# Nanobody design review: UPF0102 protein FPK30_06500

The target is FPK30_06500, a UPF0102 family protein from Bifidobacterium. The sequence used here may cover only one domain of it.

Target sequence: MELADVERQIRAKGVSSRELGRLGEDYACQWLRQRNWRILSRNWRSRFGELDIIALDPEATLVFVEVKTRRTGRFGSPEQAVGPRKQTHLRRAAVQWLISHDRDPSTRHRGTRFDVISLSVKSDPGRSMHSEGSHPPASCPASAEAVRGSNRSGRGGWNPGSVFLRHTREAF

The site combines a largely hydrophobic helix face, a neighboring strand and a loop carrying both acidic and basic side chains. The binder is a 116-residue nanobody, numbered sequentially along its chain rather than by an antibody scheme.

Starting design: EVKLVESGGGLVQPGGSLRLSCAASGSITSFLIMGWYRQTPGKQRDLVADITAAGSTKYGDSVKGRFTISRDNTKNTVYLQMNSLKPEDTAVYYCYGRSFFRGGYWGQGTQVTVSS

Structure prediction before any mutation:
């Protein structure tokens, strides 16, 4: 499924919070694949919690990616950092994943990293036409990449349901 | 800081045995894989054996059946029991540890010499 197809589904009206989360993970996976990441596992469960995406980046770094998806049409809504308790749970889950794949040659890597991908989806086209929430952050950390979805602004109008993606490398 | 410290090397006659030990100092909880490589002058380091935290072992072809690797996860220590030693086993033996999140570490090496 191409990125544009996932974007169309995520914009559809009536998408539940659960389905929005699933579609956001699909979007993140396709977004990473387009950047030559190789997805190794998704939604991997351990007794310490779930790992959303485990992937190799183009430099063969093994990256544990937490995906956060929300509808927003409001300015000032903070991007949620991963709190210390969840960081501990994610690290413990990552240890279990590494043990479970200790002899798998397809998981060979040169290092590890924990990243966050945040997705914001506009839910109200009328309100979104007058809001600043569709802008990338004014300043991004050197380890972060912020991109708009496939809907690039033309002068004079917005497509409904634009997707804003922020990729924070080495989030913790 | 993590350091790997080898012990148990030395001089032994062909057919004899040695037991190498390697302990991690400075950290107790760090390694997905621990093991041993060996090097003769002018050659690359070759895998002798390694063992994962789950107990999965791998051996170099020339040592299968003669050497046994084990580890104690509570002590962050790996052991190599070397039996039926041959002159071809003469080398510097290096402890290796790959941490879960912080890359690999090498010991300083211990000399094993097998001669009559």
């Amino acid at each position: 499924m191409e990125l544009a197809d996932v974007e169309r589904q995520i914009r559809a009206k009536g998408v539940s919070s659960r389905e929005l989360g699933r579609l956001g993970e699909d979007y993140a996976c396709q977004w990473l694949r387009q950047r030559n990441w190789r997805i190794l596992s998704r939604n991997w469960r351990s007794r310490f919690g779930e790992l959303d995406i485990i992937a190799l980046d183009p430099e063969a770094t093994l990256v544990f990616v937490e995906v956060k998806t929300r509808r927003t049409g409001r300015f000032g809504s903070p991007e949620q950092a991963v709190g210390p308790r969840k960081q501990t749970h994610l690290r413990r889950a990552a240890v279990q994943w590494l043990i479970s794949h200790d002899r798998d040659p397809s998981t060979r890597h040169r290092g590890t990293r924990f990243d966050v991908i945040s997705l914001s989806v506009k839910s109200d086209p009328g309100r979104s036409m007058h809001s600043e929430g569709s802008h990338p952050p004014a300043s991004c950390p050197a380890s972060a990449e912020a991109v708009r979805g496939s809907n690039r602004s033309g002068r004079g109008g917005w497509n409904p349901g634009s997707v804003f993606l922020r990729h924070t490398r080495e989030a913790f | 800081e993590v350091k790997l410290v080898e012990s148990g090397g030395g001089l032994v006659q062909p057919g004899g045995s040695l037991r190498l030990s390697c302990a991690a100092s400075g950290s107790i909880t760090s390694f997905l894989i621990m093991g041993w490589y060996r090097q003769t002058p002018g050659k690359q380091r070759d895998l002798v054996a390694d063992i994962t935290a789950a107990g999965s072992t791998k051996y170099g072809d020339s040592v299968k059946g003669r050497f046994t690797i084990s580890r104690d996860n509570t002590k962050n220590t790996v052991y190599l029991q070397m039996n039926s030693l041959k002159p071809e086993d003469t080398a510097v033996y290096y402890c290796y540890g790959r941490s879960f999140f912080r890359g690999g570490y090498w010991g300083q090496g211990t000399q094993v010499t097998v001669s009559s």

At the start, the binder's CDR3 residues Phe100 and Phe101 rest against the target helix, and Phe101 also reaches the strand. Leu32 of CDR1 lies against the target's Leu98, Ile99 and Asp102. In CDR2, Asp50 forms a salt bridge with target Arg103, Thr52 hydrogen-bonds to target Asp102, and Ser56 hydrogen-bonds to Arg103.

All structures and effects below are computed, and none has been confirmed by experiment. Each round mutates the current lead and is compared with it.

## Round 1: Phe100Val

Phe100Val, in CDR3, is predicted to diminish binding sharply. The phenylalanine covers the target's Val95, Leu98 and Ile99, and with valine the model finds no reliable arrangement of the complex. Valine is hydrophobic too, but probably too short to span this helix face. The starting design remains the lead.

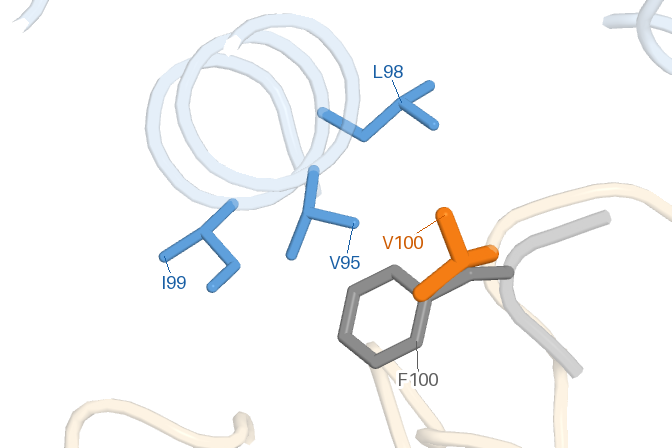
Phe100Val beside target Val95, Leu98 and Ile99, with the old side chain in gray, the new one in orange and the target's residues in blue. Only one of the repeated predictions is pictured each time, with dashes for its possible hydrogen bonds; the text counts only contacts that most of the models share.

## Round 2: Thr29Ser and Ala54Arg

Thr29Ser and Ala54Arg together rank higher, and both are carried forward. Position 29 in CDR1 has no lasting contact with the target as either residue. In CDR2, Ala54 only grazes target Ile99 and Asp102. Arginine lies along Ile99, Ser100 and Asp102, hydrogen-bonds to the backbone of the first two and forms a salt bridge with the third. A long, positive side chain suits a helix end beside an acid, making it the likelier contributor, although neither mutation is tested alone.

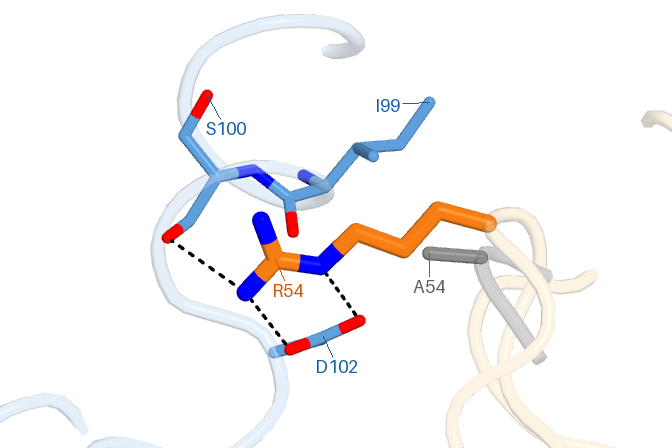
Ala54Arg with target Ile99, Ser100 and Asp102.

## Round 3: Ala53Arg

Ala53Arg, in CDR2, is predicted to be harmless but no help. Arginine turns alanine's faint contact with target Ile99 into real packing, while the binder's Arg54 stops packing against target Asp102. The gain and loss may cancel, and the lead keeps alanine.

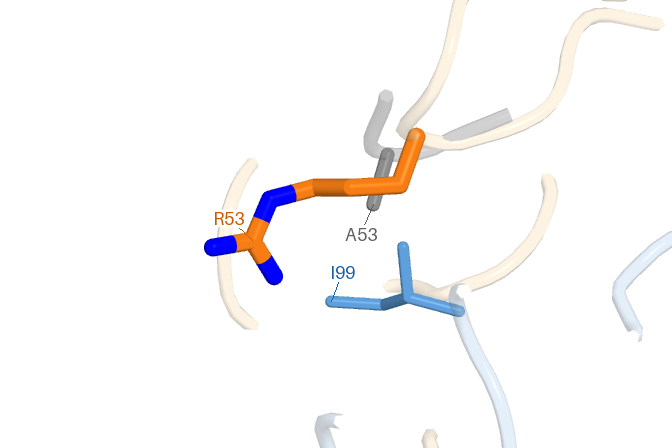
Ala53Arg next to target Ile99.

## Round 4: Ala53Tyr

Ala53Tyr is predicted to boost binding and joins the lead. Tyrosine also packs against target Ile99, this time with no contact lost elsewhere. A broad aromatic ring plausibly covers that hydrophobic side chain better than a small methyl group or a flexible, charged arginine.

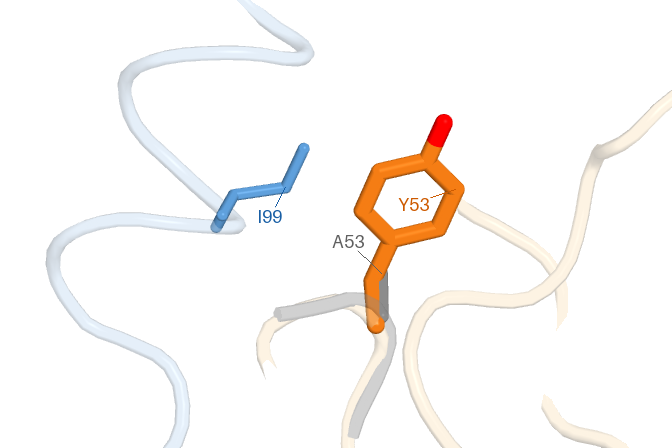
Ala53Tyr next to target Ile99.

## Round 5: Ser56Asp and Arg98Ser

The pairing of Ser56Asp in CDR2 with Arg98Ser in CDR3 is strongly disfavored by the calculation. Ser56 hydrogen-bonds to target Arg103 through both backbone and side chain, while the binder's Arg98 only brushes target His109. The variant has no dependable pose. An aspartate near Arg103 looks attractive by charge, but it might disturb the existing hydrogen bonds, and shortening residue 98 might unsettle CDR3. The two effects cannot be separated, and neither mutation is kept.

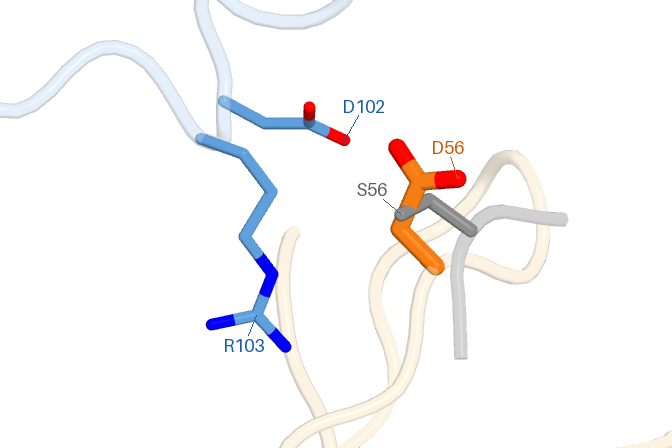
Ser56Asp with target Asp102 and Arg103.

## Round 6: Arg98Trp

On its own, Arg98Trp ranks far lower and is dropped. The model can no longer place the binder with confidence. Losing arginine's light touch on target His109 hardly explains this, but a bulky, rigid indole may fit poorly against the target loop or within CDR3.

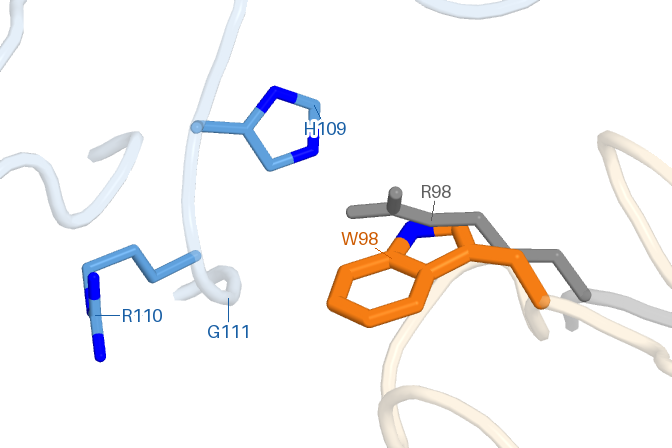
Arg98Trp near target His109, Arg110 and Gly111.

## Round 7: Phe101Val

The CDR3 mutation Phe101Val is predicted to be very harmful. Phenylalanine bridges target Ala94, Val95 and Leu98 on the helix and Thr112 and Phe114 on the strand. Valine makes a main-chain hydrogen bond with Thr112 but retains none of that packing. Elsewhere, the binder's Leu32 gains contact with target Asp102, and Arg54 loses its packing on target Ser100. The ring appears to fill a hydrophobic recess that valine cannot, so Phe101 stays.

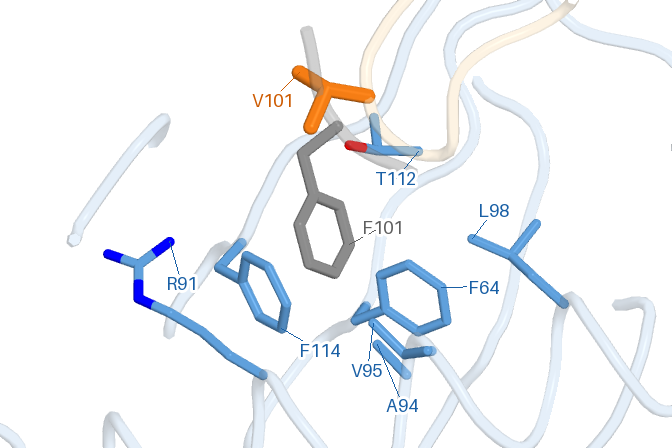
Phe101Val among target Phe64, Arg91, Ala94, Val95, Leu98, Thr112 and Phe114.

## Round 8: Ser30Arg and Arg102Gly

Ser30Arg with Arg102Gly leaves predicted binding about where it was. In CDR1, Ser30 has no persistent target contact, and arginine merely skims target Val95. The binder's position 102, in CDR3, stays out of steady contact before and after. Both positions seem peripheral, and the lead is unchanged.

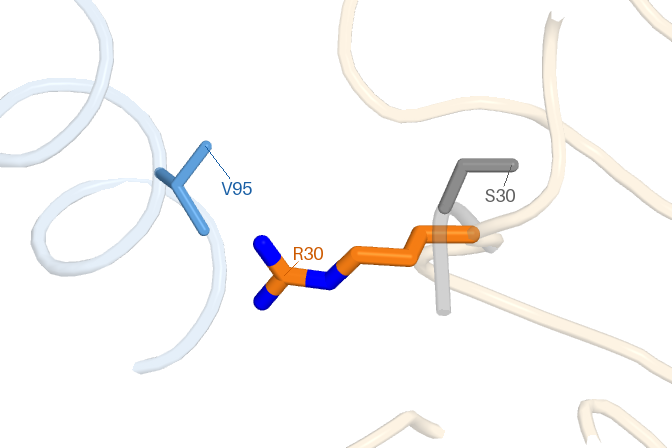
Ser30Arg near target Val95.

## Round 9: Thr52Trp and Ser56Lys

Combining Thr52Trp and Ser56Lys in CDR2 is predicted to diminish binding severely. Thr52 hydrogen-bonds to target Asp102 and nestles against it and Arg103, which Ser56 also engages. With the larger pair, no convincing complex emerges. Tryptophan removes a hydroxyl and may crowd the loop, while lysine brings positive charge toward Arg103. Either could be responsible, and both are discarded.

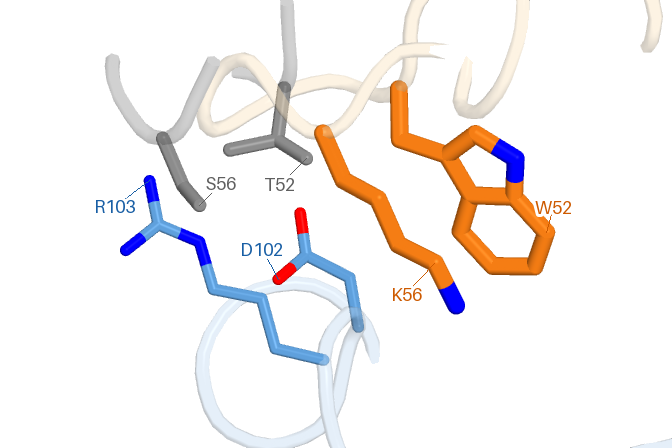
Thr52Trp and Ser56Lys with target Asp102 and Arg103.

## Round 10: Ser30Gly and Arg98Gln

Ser30Gly plus Arg98Gln is favored by the calculation and becomes the current lead. Position 30 still makes no steady contact. Where the binder's Arg98 only brushed target His109, glutamine hydrogen-bonds to the backbone of Thr107 and His109 and packs against Arg108. A neutral amide can pair with exposed backbone without adding charge to this basic stretch. That suggests glutamine drives the gain, though glycine may contribute through the shape of CDR1.

The wider interface shifts too. The binder's Leu32 gains packing on target Asp102 and Thr107, and Lys58 settles against target Arg103. Arg54 lets go of target Ser100, and Ser56 loses its side-chain hydrogen bond to Arg103.

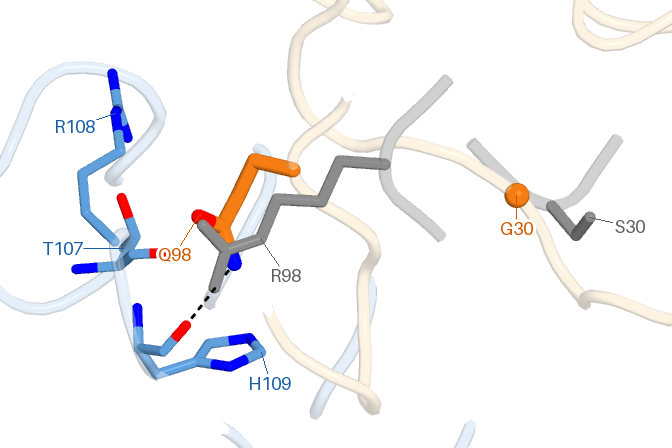
Arg98Gln and Ser30Gly, shown with target Thr107, Arg108 and His109.

## Round 11: Leu32Ile

Leu32Ile, in CDR1, ranks about level with the current lead. Leucine contacts target Leu98, Ile99, Asp102 and Thr107, whereas isoleucine holds on to just Leu98 and Asp102. A similarly sized hydrophobic residue seems sufficient despite the narrower footprint. With nothing gained, leucine stays.

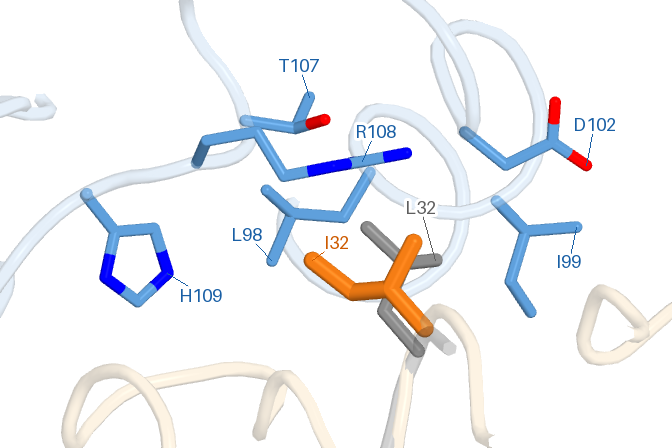
Leu32Ile with target Leu98, Ile99, Asp102, Thr107, Arg108 and His109.

## Round 12: Gln98Leu and Phe100Asn

Gln98Leu and Phe100Asn together rank far lower and are not adopted. The variant lacks a credible docked arrangement. Leucine cannot reproduce glutamine's side-chain hydrogen bonds to the backbone of target Thr107 and His109, and asparagine offers a small polar group to target Val95, Leu98 and Ile99. Round 1 suggests that losing the ring could be enough, but each mutation looks mismatched to its surroundings.

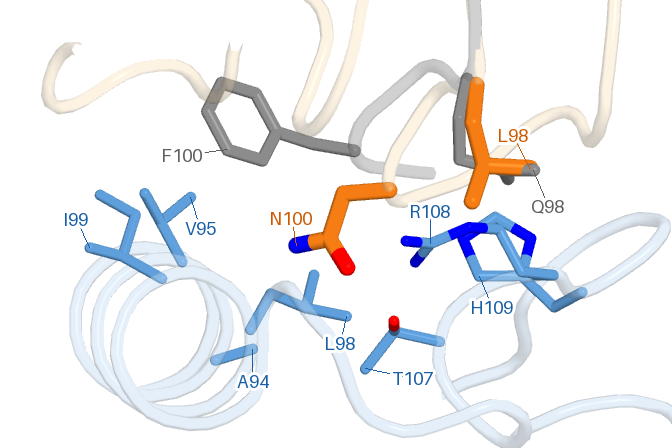
Phe100Asn and Gln98Leu, laid onto the earlier design's pose, with target Ala94, Val95, Leu98, Ile99, Thr107, Arg108 and His109.

## Round 13: Leu32Ser and Arg54Phe

The calculation heavily disfavors Leu32Ser combined with Arg54Phe, and the binder's placement becomes uncertain. Serine gives up the hydrophobic bulk that Leu32 sets against target Leu98 and Ile99. Phenylalanine can form neither Arg54's salt bridge with target Asp102 nor its hydrogen bond to the Ile99 backbone. Either loss could matter, and the lead keeps both residues.

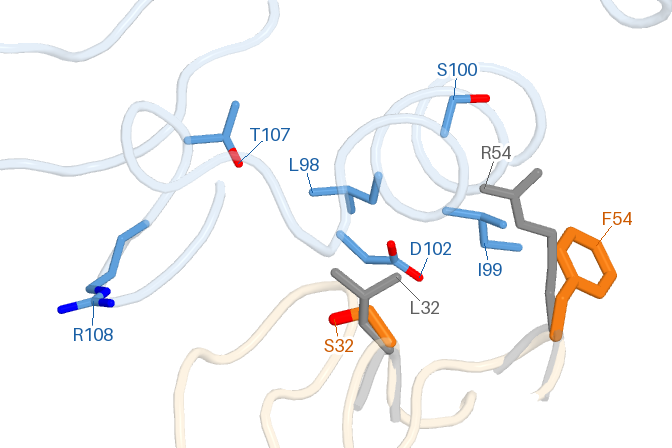
Leu32Ser and Arg54Phe with target Leu98, Ile99, Ser100, Asp102, Thr107 and Arg108.

## Round 14: Arg102Leu

Arg102Leu makes little difference to predicted binding and is not carried forward. In the current lead, this CDR3 arginine only skirts target His109, Arg110 and Gly111, and leucine does the same. Taken with round 8, this suggests that the side chain contributes little.

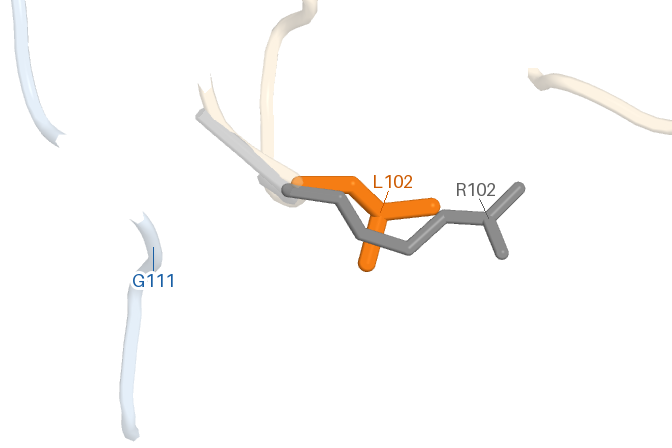
Arg102Leu near target Gly111.

## Round 15: Arg54Tyr and Phe101Asn

Arg54Tyr together with Phe101Asn is predicted to do great harm to binding, and the lead stands. No well-defined complex is found. Tyrosine lacks the positive charge that pairs Arg54 with target Asp102. Asparagine removes the ring lodged between the target's helix and strand, which by now also contacts Arg91. Since Phe101Val alone is so costly in round 7, this result says little about tyrosine at position 54.

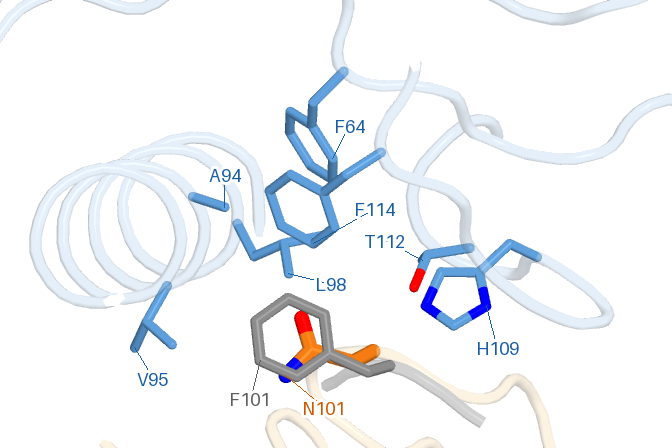
Phe101Asn, laid onto the earlier design's pose, with target Phe64, Ala94, Val95, Leu98, His109, Thr112 and Phe114.

## Round 16: Gln98Lys and Gly103Ala

With Gln98Lys and Gly103Ala, both in CDR3, the design ranks lower. Lysine replaces glutamine's hydrogen bonds and packing with a glancing contact on target His109, much like the original arginine. The backbone hydrogen bond from the binder's Gly103 to His109 disappears, as does the one from Ser99.

Several shifts from round 10 also reverse. The binder's Leu32 and Lys58 lose their packing on target Thr107 and Arg103, respectively, while Arg54 regains target Ser100 and Ser56 its side-chain bond to Arg103. This fits a preference for a neutral amide at position 98, although alanine's added methyl could also disturb the loop. Neither mutation is kept.

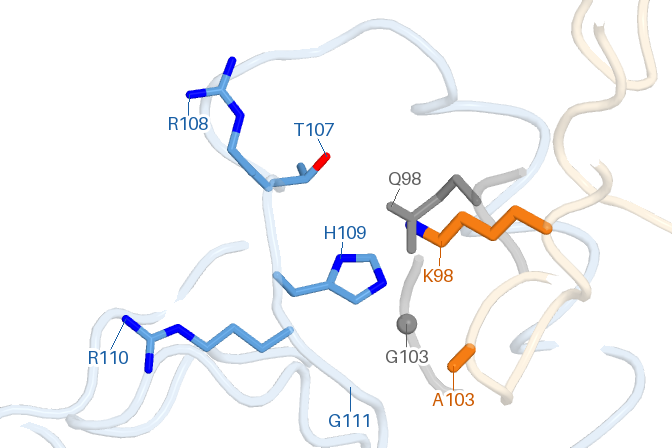
Gln98Lys and Gly103Ala with target Thr107, Arg108, His109, Arg110 and Gly111.

## Round 17: Tyr53Phe and Gly104Ser

Tyr53Phe paired with Gly104Ser is predicted to diminish binding, so the lead is retained. Phenylalanine packs on target Ile99 as tyrosine does. In CDR3, serine loses glycine's slight contact with target His109, and the binder's Gln98 loses both its packing on Arg108 and its hydrogen bond to His109. Leu32 also leaves target Thr107, while Arg54 recovers target Ser100. The losses cluster near CDR3, hinting that glycine helps shape it, but a role for the tyrosine hydroxyl cannot be excluded.

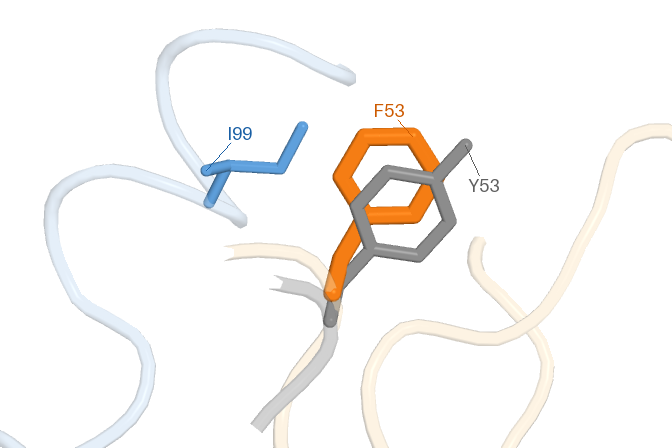
Tyr53Phe next to target Ile99.

## The resulting design

The best design is the lead from round 10, carrying Thr29Ser, Ser30Gly, Ala53Tyr, Ala54Arg and Arg98Gln. It ranks far higher than the starting design, and its interface is modelled with confidence.

Final sequence: EVKLVESGGGLVQPGGSLRLSCAASGSISGFLIMGWYRQTPGKQRDLVADITYRGSTKYGDSVKGRFTISRDNTKNTVYLQMNSLKPEDTAVYYCYGQSFFRGGYWGQGTQVTVSS

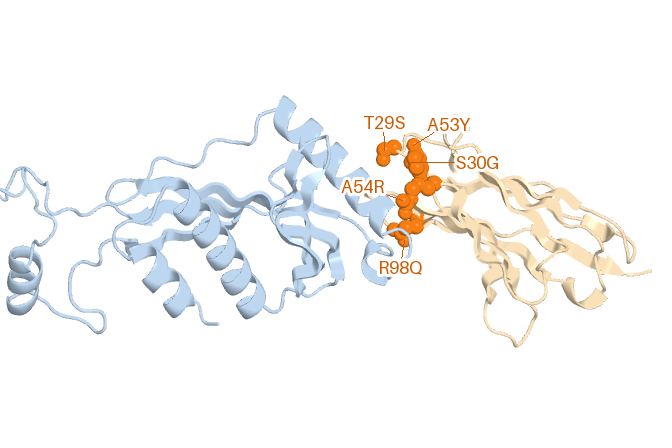
The whole final complex, with the target in pale blue, the binder in pale orange and the side chains that differ from the start as orange spheres.

## What this target wants from a binder

The predictions favor large hydrophobic side chains on the target's helix and strand. The binder's Phe100 covers target Val95, Leu98 and Ile99, and Phe101 reaches from the helix to Thr112 and Phe114. Valine is a poor substitute at either position. Tyrosine at binder position 53 adds cover over Ile99, and leucine or isoleucine serves at position 32.

Around target Asp102 and Arg103, the favored designs use complementary charges and small hydroxyl residues: Arg54 for the aspartate, Asp50 for the arginine, and Thr52 and Ser56 for hydrogen bonds. Along target Thr107 to His109, they use glutamine at binder position 98, supported by backbone hydrogen bonds from Ser99, Phe100 and Gly103.

The calculations argue against shrinking either CDR3 phenylalanine and against tryptophan at position 98, where a positive charge also looks less suitable than glutamine. More tentatively, because the evidence comes from paired mutations, they discourage larger residues at 52 and 56, a polar residue at 32, an aromatic at 54 and replacing the glycines at 103 and 104. Binder positions 29, 30 and 102 make little contact and appear the most open to change.